Our target is L-aminoadipate-semialdehyde dehydrogenase-phosphopantetheinyl transferase from the spider Argiope bruennichi.

Target sequence: MVGRLLMRKVVNECLGFPYNEISFSRSSSGKPFLEKCDGFDFNISHHGDFCVLAAEYNCRVGVDVMKVEYRGKETSIEEYFSLMKRLFSSHEWNFIAQPGSEKEQLSRFYRVWCLKESCVKATGFGLAFNLQGLSFSCPTPILNQGIITEDTTVYENGNLKPQWKFEETFLDDNHCVAVATEPVHQENFEEKSMNQKILSFLHLMI

The binder is a nanobody, numbered sequentially along its chain.

Starting sequence: EVQLVESGGGLVQAGGSLRLSCVASGIIFDLLYMAWYRQPPGNERDWVATINTRTIFYADSVKGRFTVSRDNAKNTLYLQMNSLEPEDTATYYCWDLVRDIWGQGTLVTVSS

The two are predicted to dock like this:
Amino acid sequence: MVGRLLMRKVVNECLGFPYNEISFSRSSSGKPFLEKCDGFDFNISHHGDFCVLAAEYNCRVGVDVMKVEYRGKETSIEEYFSLMKRLFSSHEWNFIAQPGSEKEQLSRFYRVWCLKESCVKATGFGLAFNLQGLSFSCPTPILNQGIITEDTTVYENGNLKPQWKFEETFLDDNHCVAVATEPVHQENFEEKSMNQKILSFLHLMI
Amino acid sequence: EVQLVESGGGLVQAGGSLRLSCVASGIIFDLLYMAWYRQPPGNERDWVATINTRTIFYADSVKGRFTVSRDNAKNTLYLQMNSLEPEDTATYYCWDLVRDIWGQGTLVTVSS
């Protein structure tokens, strides 16, 4: 599995574990974690032509990659969005449905979806029940390849959740990625010089 | 008009297994955000499991015993139930979270 090779490579290069000492397990929600390394979290996602990994210390980490493409088959984009209405909040729909080409609207649609999935993957169960109550605000309207956008925020049931951090970009013309991190430690907020985020990806040619 | 139809319920002995199906029909439909709920006799509906695009979440009471899977080519969601206990007796429903559509339910009875 290409994703397992990427995980092992990142652990070897960033943590210095010999390959024969790298062991992964799964949590009760099915999320993989690294044995013998408290405080290290990671997540992996595969969609379209990419497999992506995000890792961080002292945070829960979720990552999602989405290929921007129309999947409404014979329906119009407006009809497809109507069928998907409960996926997003009213605030998010106002962002998605702003005037523009179909490609621009689809890019916004998948961007917000990718943000939601990254957040759900980082923490799991409670957020999966209330997709409309989880509402993203995107001050930067367009993501650009090679630029990391970090100003996106999330509201849960109307309350800003400033502990969540999001990093977004396009990997190419048709793939967006979102990384969600939330601090897990409740001790003092002393930052260490080793607090580094890892975003790694592999372009799959298949 | 989207419809969800559950099937596969029945009577099973404690410790046994049962596989439920939820077939979606109607307009164009992706089984992206689906859930299984159950309603024990005389009680409220309880959450069993949720599947989003790539992640499945389970209630603590069913973890390790129940498995959700999906076949998008058949528009079908499955619930594999193993090591059944009398407390699992309920009407099981599938729910399309995005469209807010419920199936009619399938009854599972676990005898001791």

The site is largely helical. The target offers hydrophobic side chains such as Y80, M84, W113 and V120, charges at R86 and E117, and an acidic D64 on a strand. All the structures and binding outcomes we will see come from computation, not experiment. Each mutant is compared with the parent sequence, the best design so far.

## Mutant 1

We begin in CDR2 with T53Y, R54T and F57S, and the mutant ranks worse. In the parent, T53 hydrogen-bonds to target E117, R54 to the backbone of target H46, and F57 lies against the target's G124, F125 and A128. The mutant cannot be placed reliably, so we cannot tell which change matters.

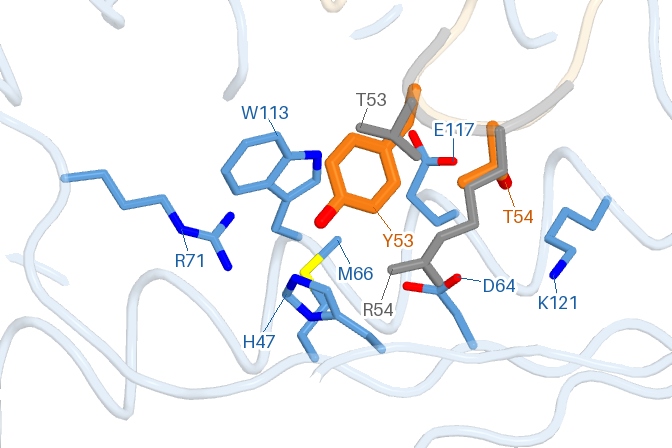
T53Y and R54T overlaid on the parent's pose near target H47, D64 and E117, with old side chains gray, new ones orange and target residues blue. The close-ups each come from a single predicted structure, whose polar contacts are dashed; the discussion ignores those that don't recur across predictions.

## Mutant 2

D30E, N52G and V98P together are predicted to destabilize the complex. Again the binder's position is uncertain. Glycine removes the side chain that hydrogen-bonds to target E117, while proline constrains CDR3 where valine meets target M84. Either could hurt; D30 only grazes target R71.

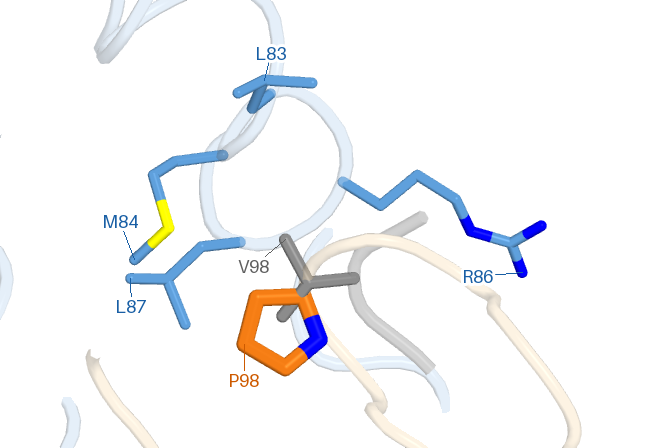
V98P beside target L83, M84, R86 and L87.

## Mutant 3

With N52L alone, the modelled interface improves. This CDR2 position trades its hydrogen bond to target E117 for contact with target V120. Leucine is about the size of asparagine but nonpolar, which probably suits that valine neighbor. L52 joins the parent sequence.

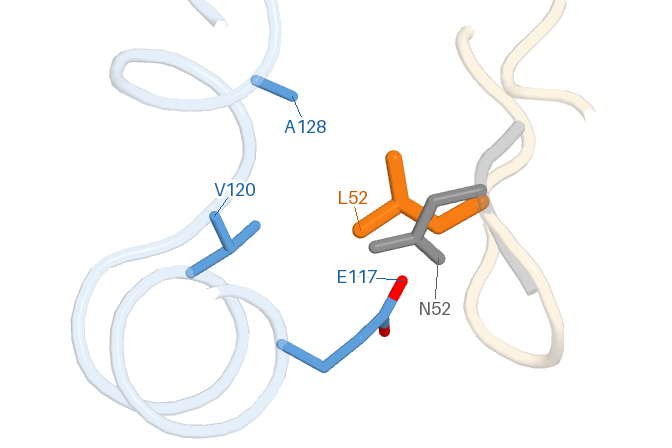
N52L with target E117, V120 and A128.

## Mutant 4

R54H, also in CDR2, ranks about the same. In the current parent, arginine forms a salt bridge with target D64, and histidine substitutes a hydrogen bond. A full positive charge seems dispensable here, but the parent stays as it is.

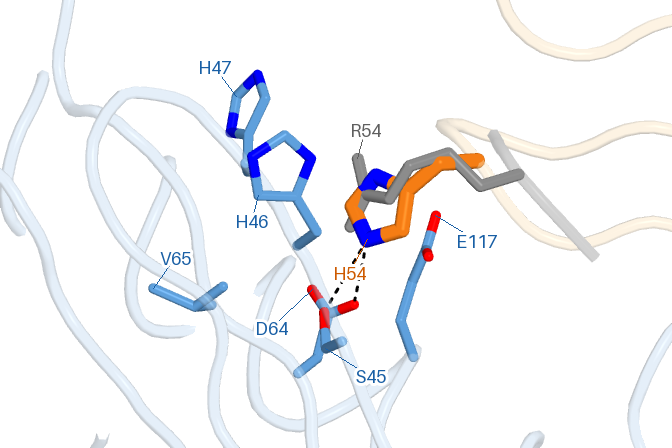
R54H near target H46, H47 and D64.

## Mutant 5

Pairing T53I with F57I makes the modelled interface deteriorate sharply. No dependable pose emerges. Isoleucine lacks the hydroxyl that threonine can offer target E117, and the flat ring that phenylalanine lays against target S29, V120, G124 and F125. Either loss might be responsible.

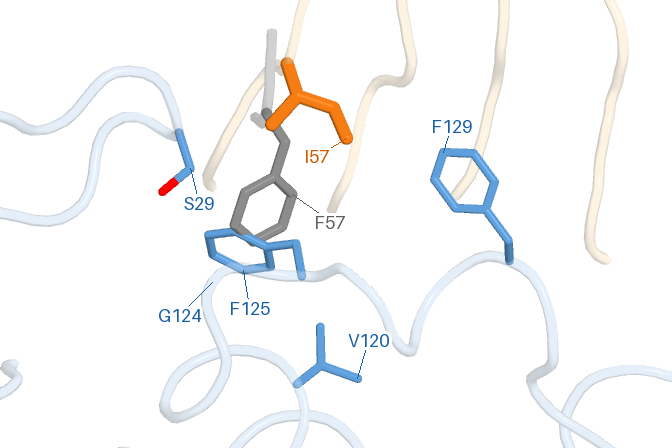
F57I among target S29, V120, G124 and F125.

## Mutant 6

R54H returns with L97P and D100E in CDR3, and the combination is predicted to stabilize the complex. H54 hydrogen-bonds to target D64, nestles against H47 and M66, and uses its backbone to bond to E117. E100 keeps the salt bridge to target R86, while P97 makes no consistent contact.

Elsewhere, binder L31 gains target F109 and Y110, and binder Y33 trades its hydrogen bonds to W113 and E117 for the target's A128 backbone. Since R54H alone was neutral, the CDR3 changes probably contribute. All three carry forward.

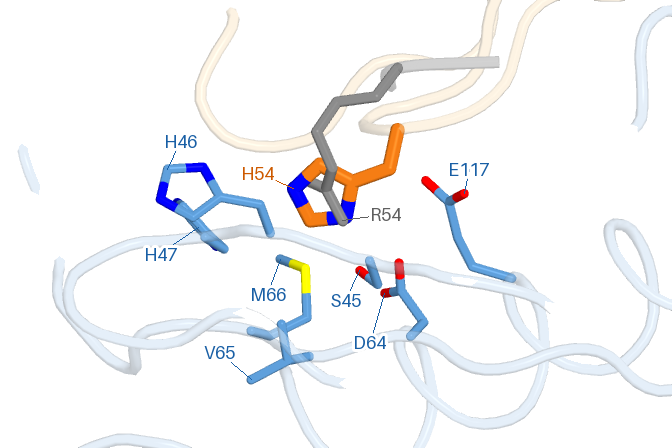
R54H with target H47, D64, M66 and E117.

## Mutant 7

The single mutation F57W ranks worse. Tryptophan still covers target V120, G124 and F125, exchanging A128 for S29. But binder H54 loses its hydrogen bond to target D64, and binder T53 loses its backbone bond to E117. The larger ring may nudge the rest of CDR2 out of place.

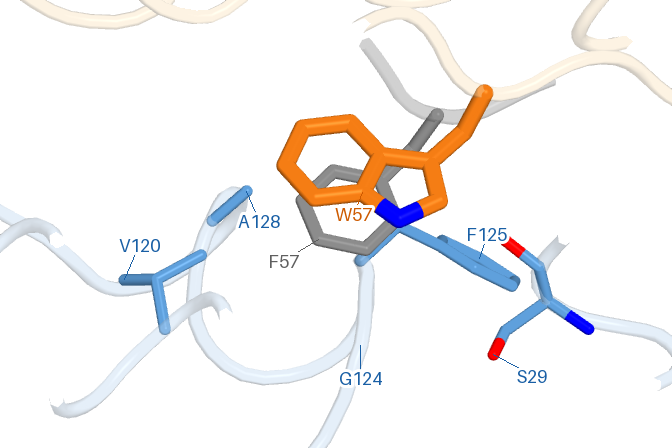
F57W against target S29, V120, G124, F125 and A128.

## Mutant 8

The modelled interface improves with L32I in CDR1 and T55S in CDR2. Position 32 only brushes target W113, before and after. T55 rested against target K121, whereas S55 hydrogen-bonds to E117 through both side chain and backbone. Binder D30 also gains contact with target Y80 and Y110. Serine looks the likelier contributor, though neither mutation is tested alone. Both enter the parent sequence.

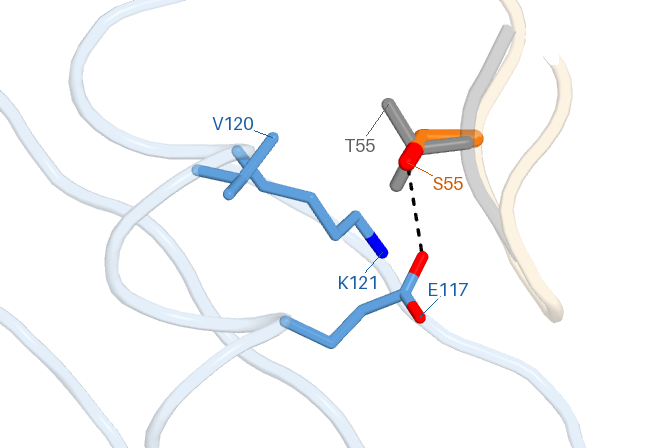
T55S beside target E117, V120 and K121.

## Mutant 9

L52I, F57L and P97G give a mutant that ranks worse. I52 keeps target W113 and V120 and adds A128 and L131, but L57 loses V120 and F125. G97 bonds through its backbone to target R86, where proline now reaches Q132. In CDR1, I28 and D30 lose contact with target Y80, although F29 and I32 gain it. Even conservative swaps apparently can reseat a distant loop.

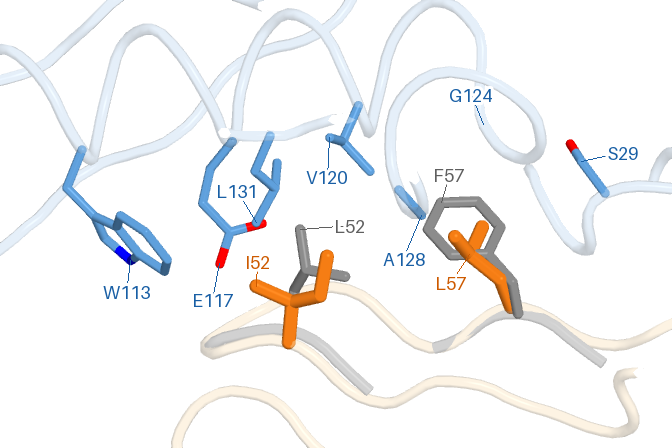
L52I and F57L near target W113, V120, G124 and A128.

## Mutant 10

D30M, L52Y and S55K are predicted to destabilize the complex severely. The pose is unreliable, so we reason from the parent. Methionine cannot reproduce D30's hydrogen bonds to target Y80 and Y110. Tyrosine may crowd the space by target W113 and V120, and lysine puts a long, charged chain where little serine meets E117.

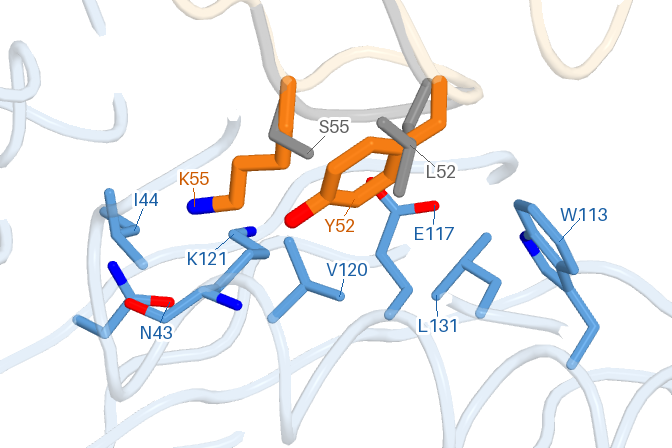
L52Y and S55K overlaid on the parent's pose near target W113, E117, V120 and K121.

## Mutant 11

Next come H54R, F57Y and E100D, which rank far worse. R54 makes a salt bridge to target D64 but lacks histidine's contacts with H47 and M66. Y57 keeps the ring's contacts. The shorter D100 scarcely reaches target R86, and binder D30 loses contact with Y80 and Y110. Both R54 and D100 served in earlier parents, so their cost may depend on their surroundings.

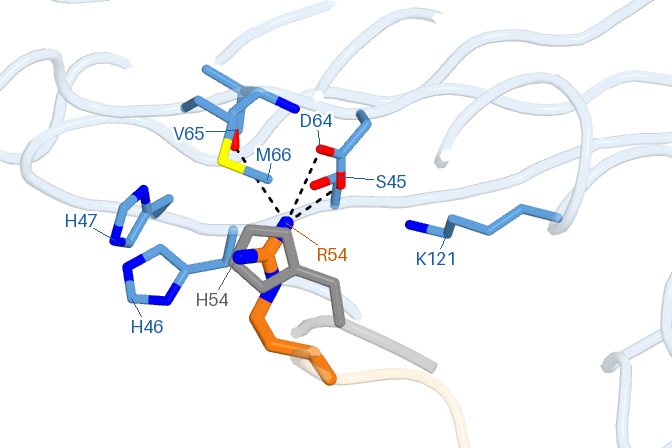
H54R near target H47, D64, V65 and M66.

## Mutant 12

With just L52R, the modelled interface deteriorates greatly. Arginine gains a salt bridge to target E117 and keeps V120, yet loses W113, while binder I28 and D30 lose contact with target Y80. As with asparagine, a polar partner for E117 seems worth less here than leucine's nonpolar fit.

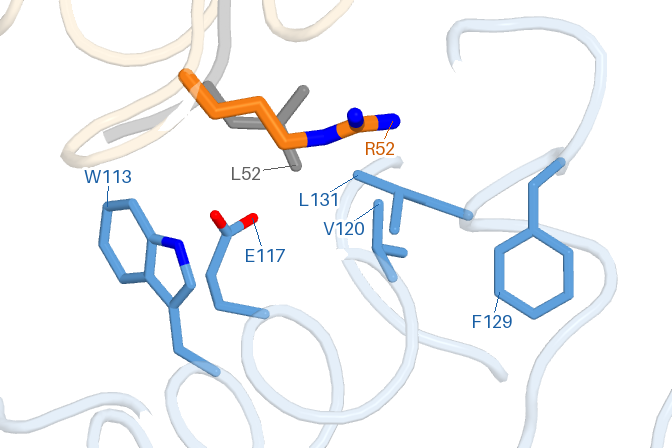
L52R among target W113, E117, V120 and L131.

## Mutant 13

I28T with S55N ranks far worse. In CDR1, isoleucine lay against target G72, T75 and Y80; the smaller, polar threonine only skims R71. N55 retains a side-chain hydrogen bond to target E117 but loses the backbone one. Binder D30 shifts from the target's tyrosines toward R71. Either mutation could cause that shift.

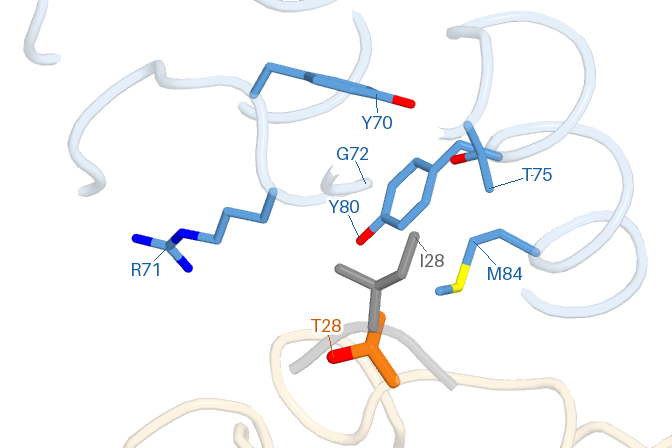
I28T near target R71, G72, T75 and Y80.

## Mutant 14

A large destabilization is predicted for Y33L, S55G and I56W. In CDR1, L33 keeps target L131 but loses L87. G55 gives up serine's hydrogen bonds to target E117, and W56 finds no lasting contact where isoleucine had little. Binder D30 gains a salt bridge to target R71, which evidently does not compensate.

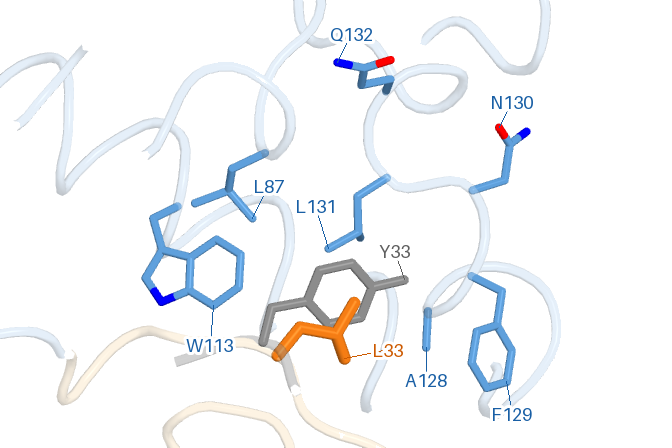
Y33L with target L87, W113 and L131.

## Mutant 15

For L31D, V98A and E100R, the modelled interface deteriorates badly. No pose can be trusted, but each change has a plausible cost. Aspartate brings charge to where leucine sits among target M84, F109, Y110 and W113. Alanine offers target L87 less surface than valine, and arginine would face the like-charged target R86.

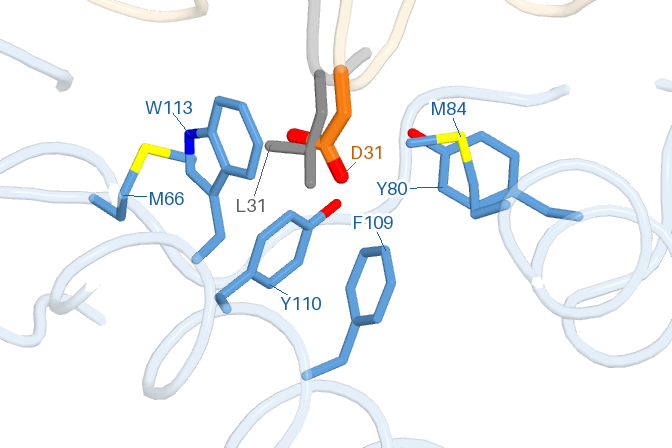
L31D overlaid on the parent's pose among target M84, F109, Y110 and W113.

## What this target wants

The best design is mutant 8, carrying L32I, N52L, R54H, T55S, L97P and D100E. It ranks far better than the start, with a confidently predicted interface.

Final sequence: EVQLVESGGGLVQAGGSLRLSCVASGIIFDLIYMAWYRQPPGNERDWVATILTHSIFYADSVKGRFTVSRDNAKNTLYLQMNSLEPEDTATYYCWDPVREIWGQGTLVTVSS

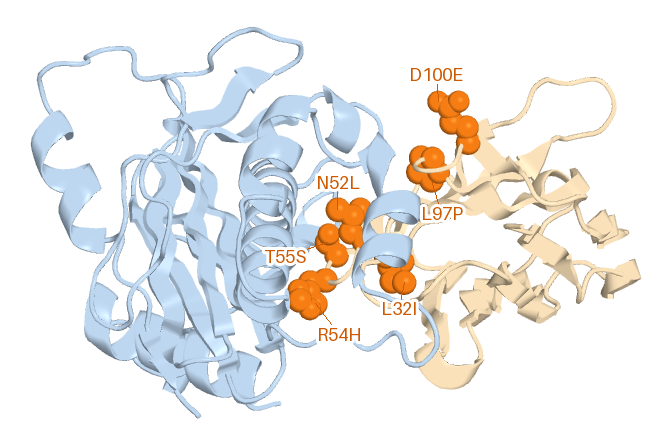
The final complex, with the target pale blue, the binder pale orange and side chains that differ from the start as orange spheres.

The clearest evidence comes from single mutations in CDR2. The predictions favor nonpolar leucine at binder position 52, against target W113 and V120, over asparagine or arginine. At 57, they prefer phenylalanine to the bulkier tryptophan.

The other preferences are inferred from combined changes. Between those two positions, the models favor T53 and S55, hydrogen-bonding around target E117, and H54 facing target D64. In CDR1, they favor hydrophobic I28 and L31, aromatic Y33, and D30 bonded to target Y80 and Y110. In CDR3, they favor nonpolar V98 by target L87 and an acidic E100 that reaches target R86.

Avoid putting charge into the hydrophobic contacts, adding bulk to CDR2, or loosening D30 from the target's tyrosines. In these predictions, a new salt bridge does not make up for a poorer fit across the loops.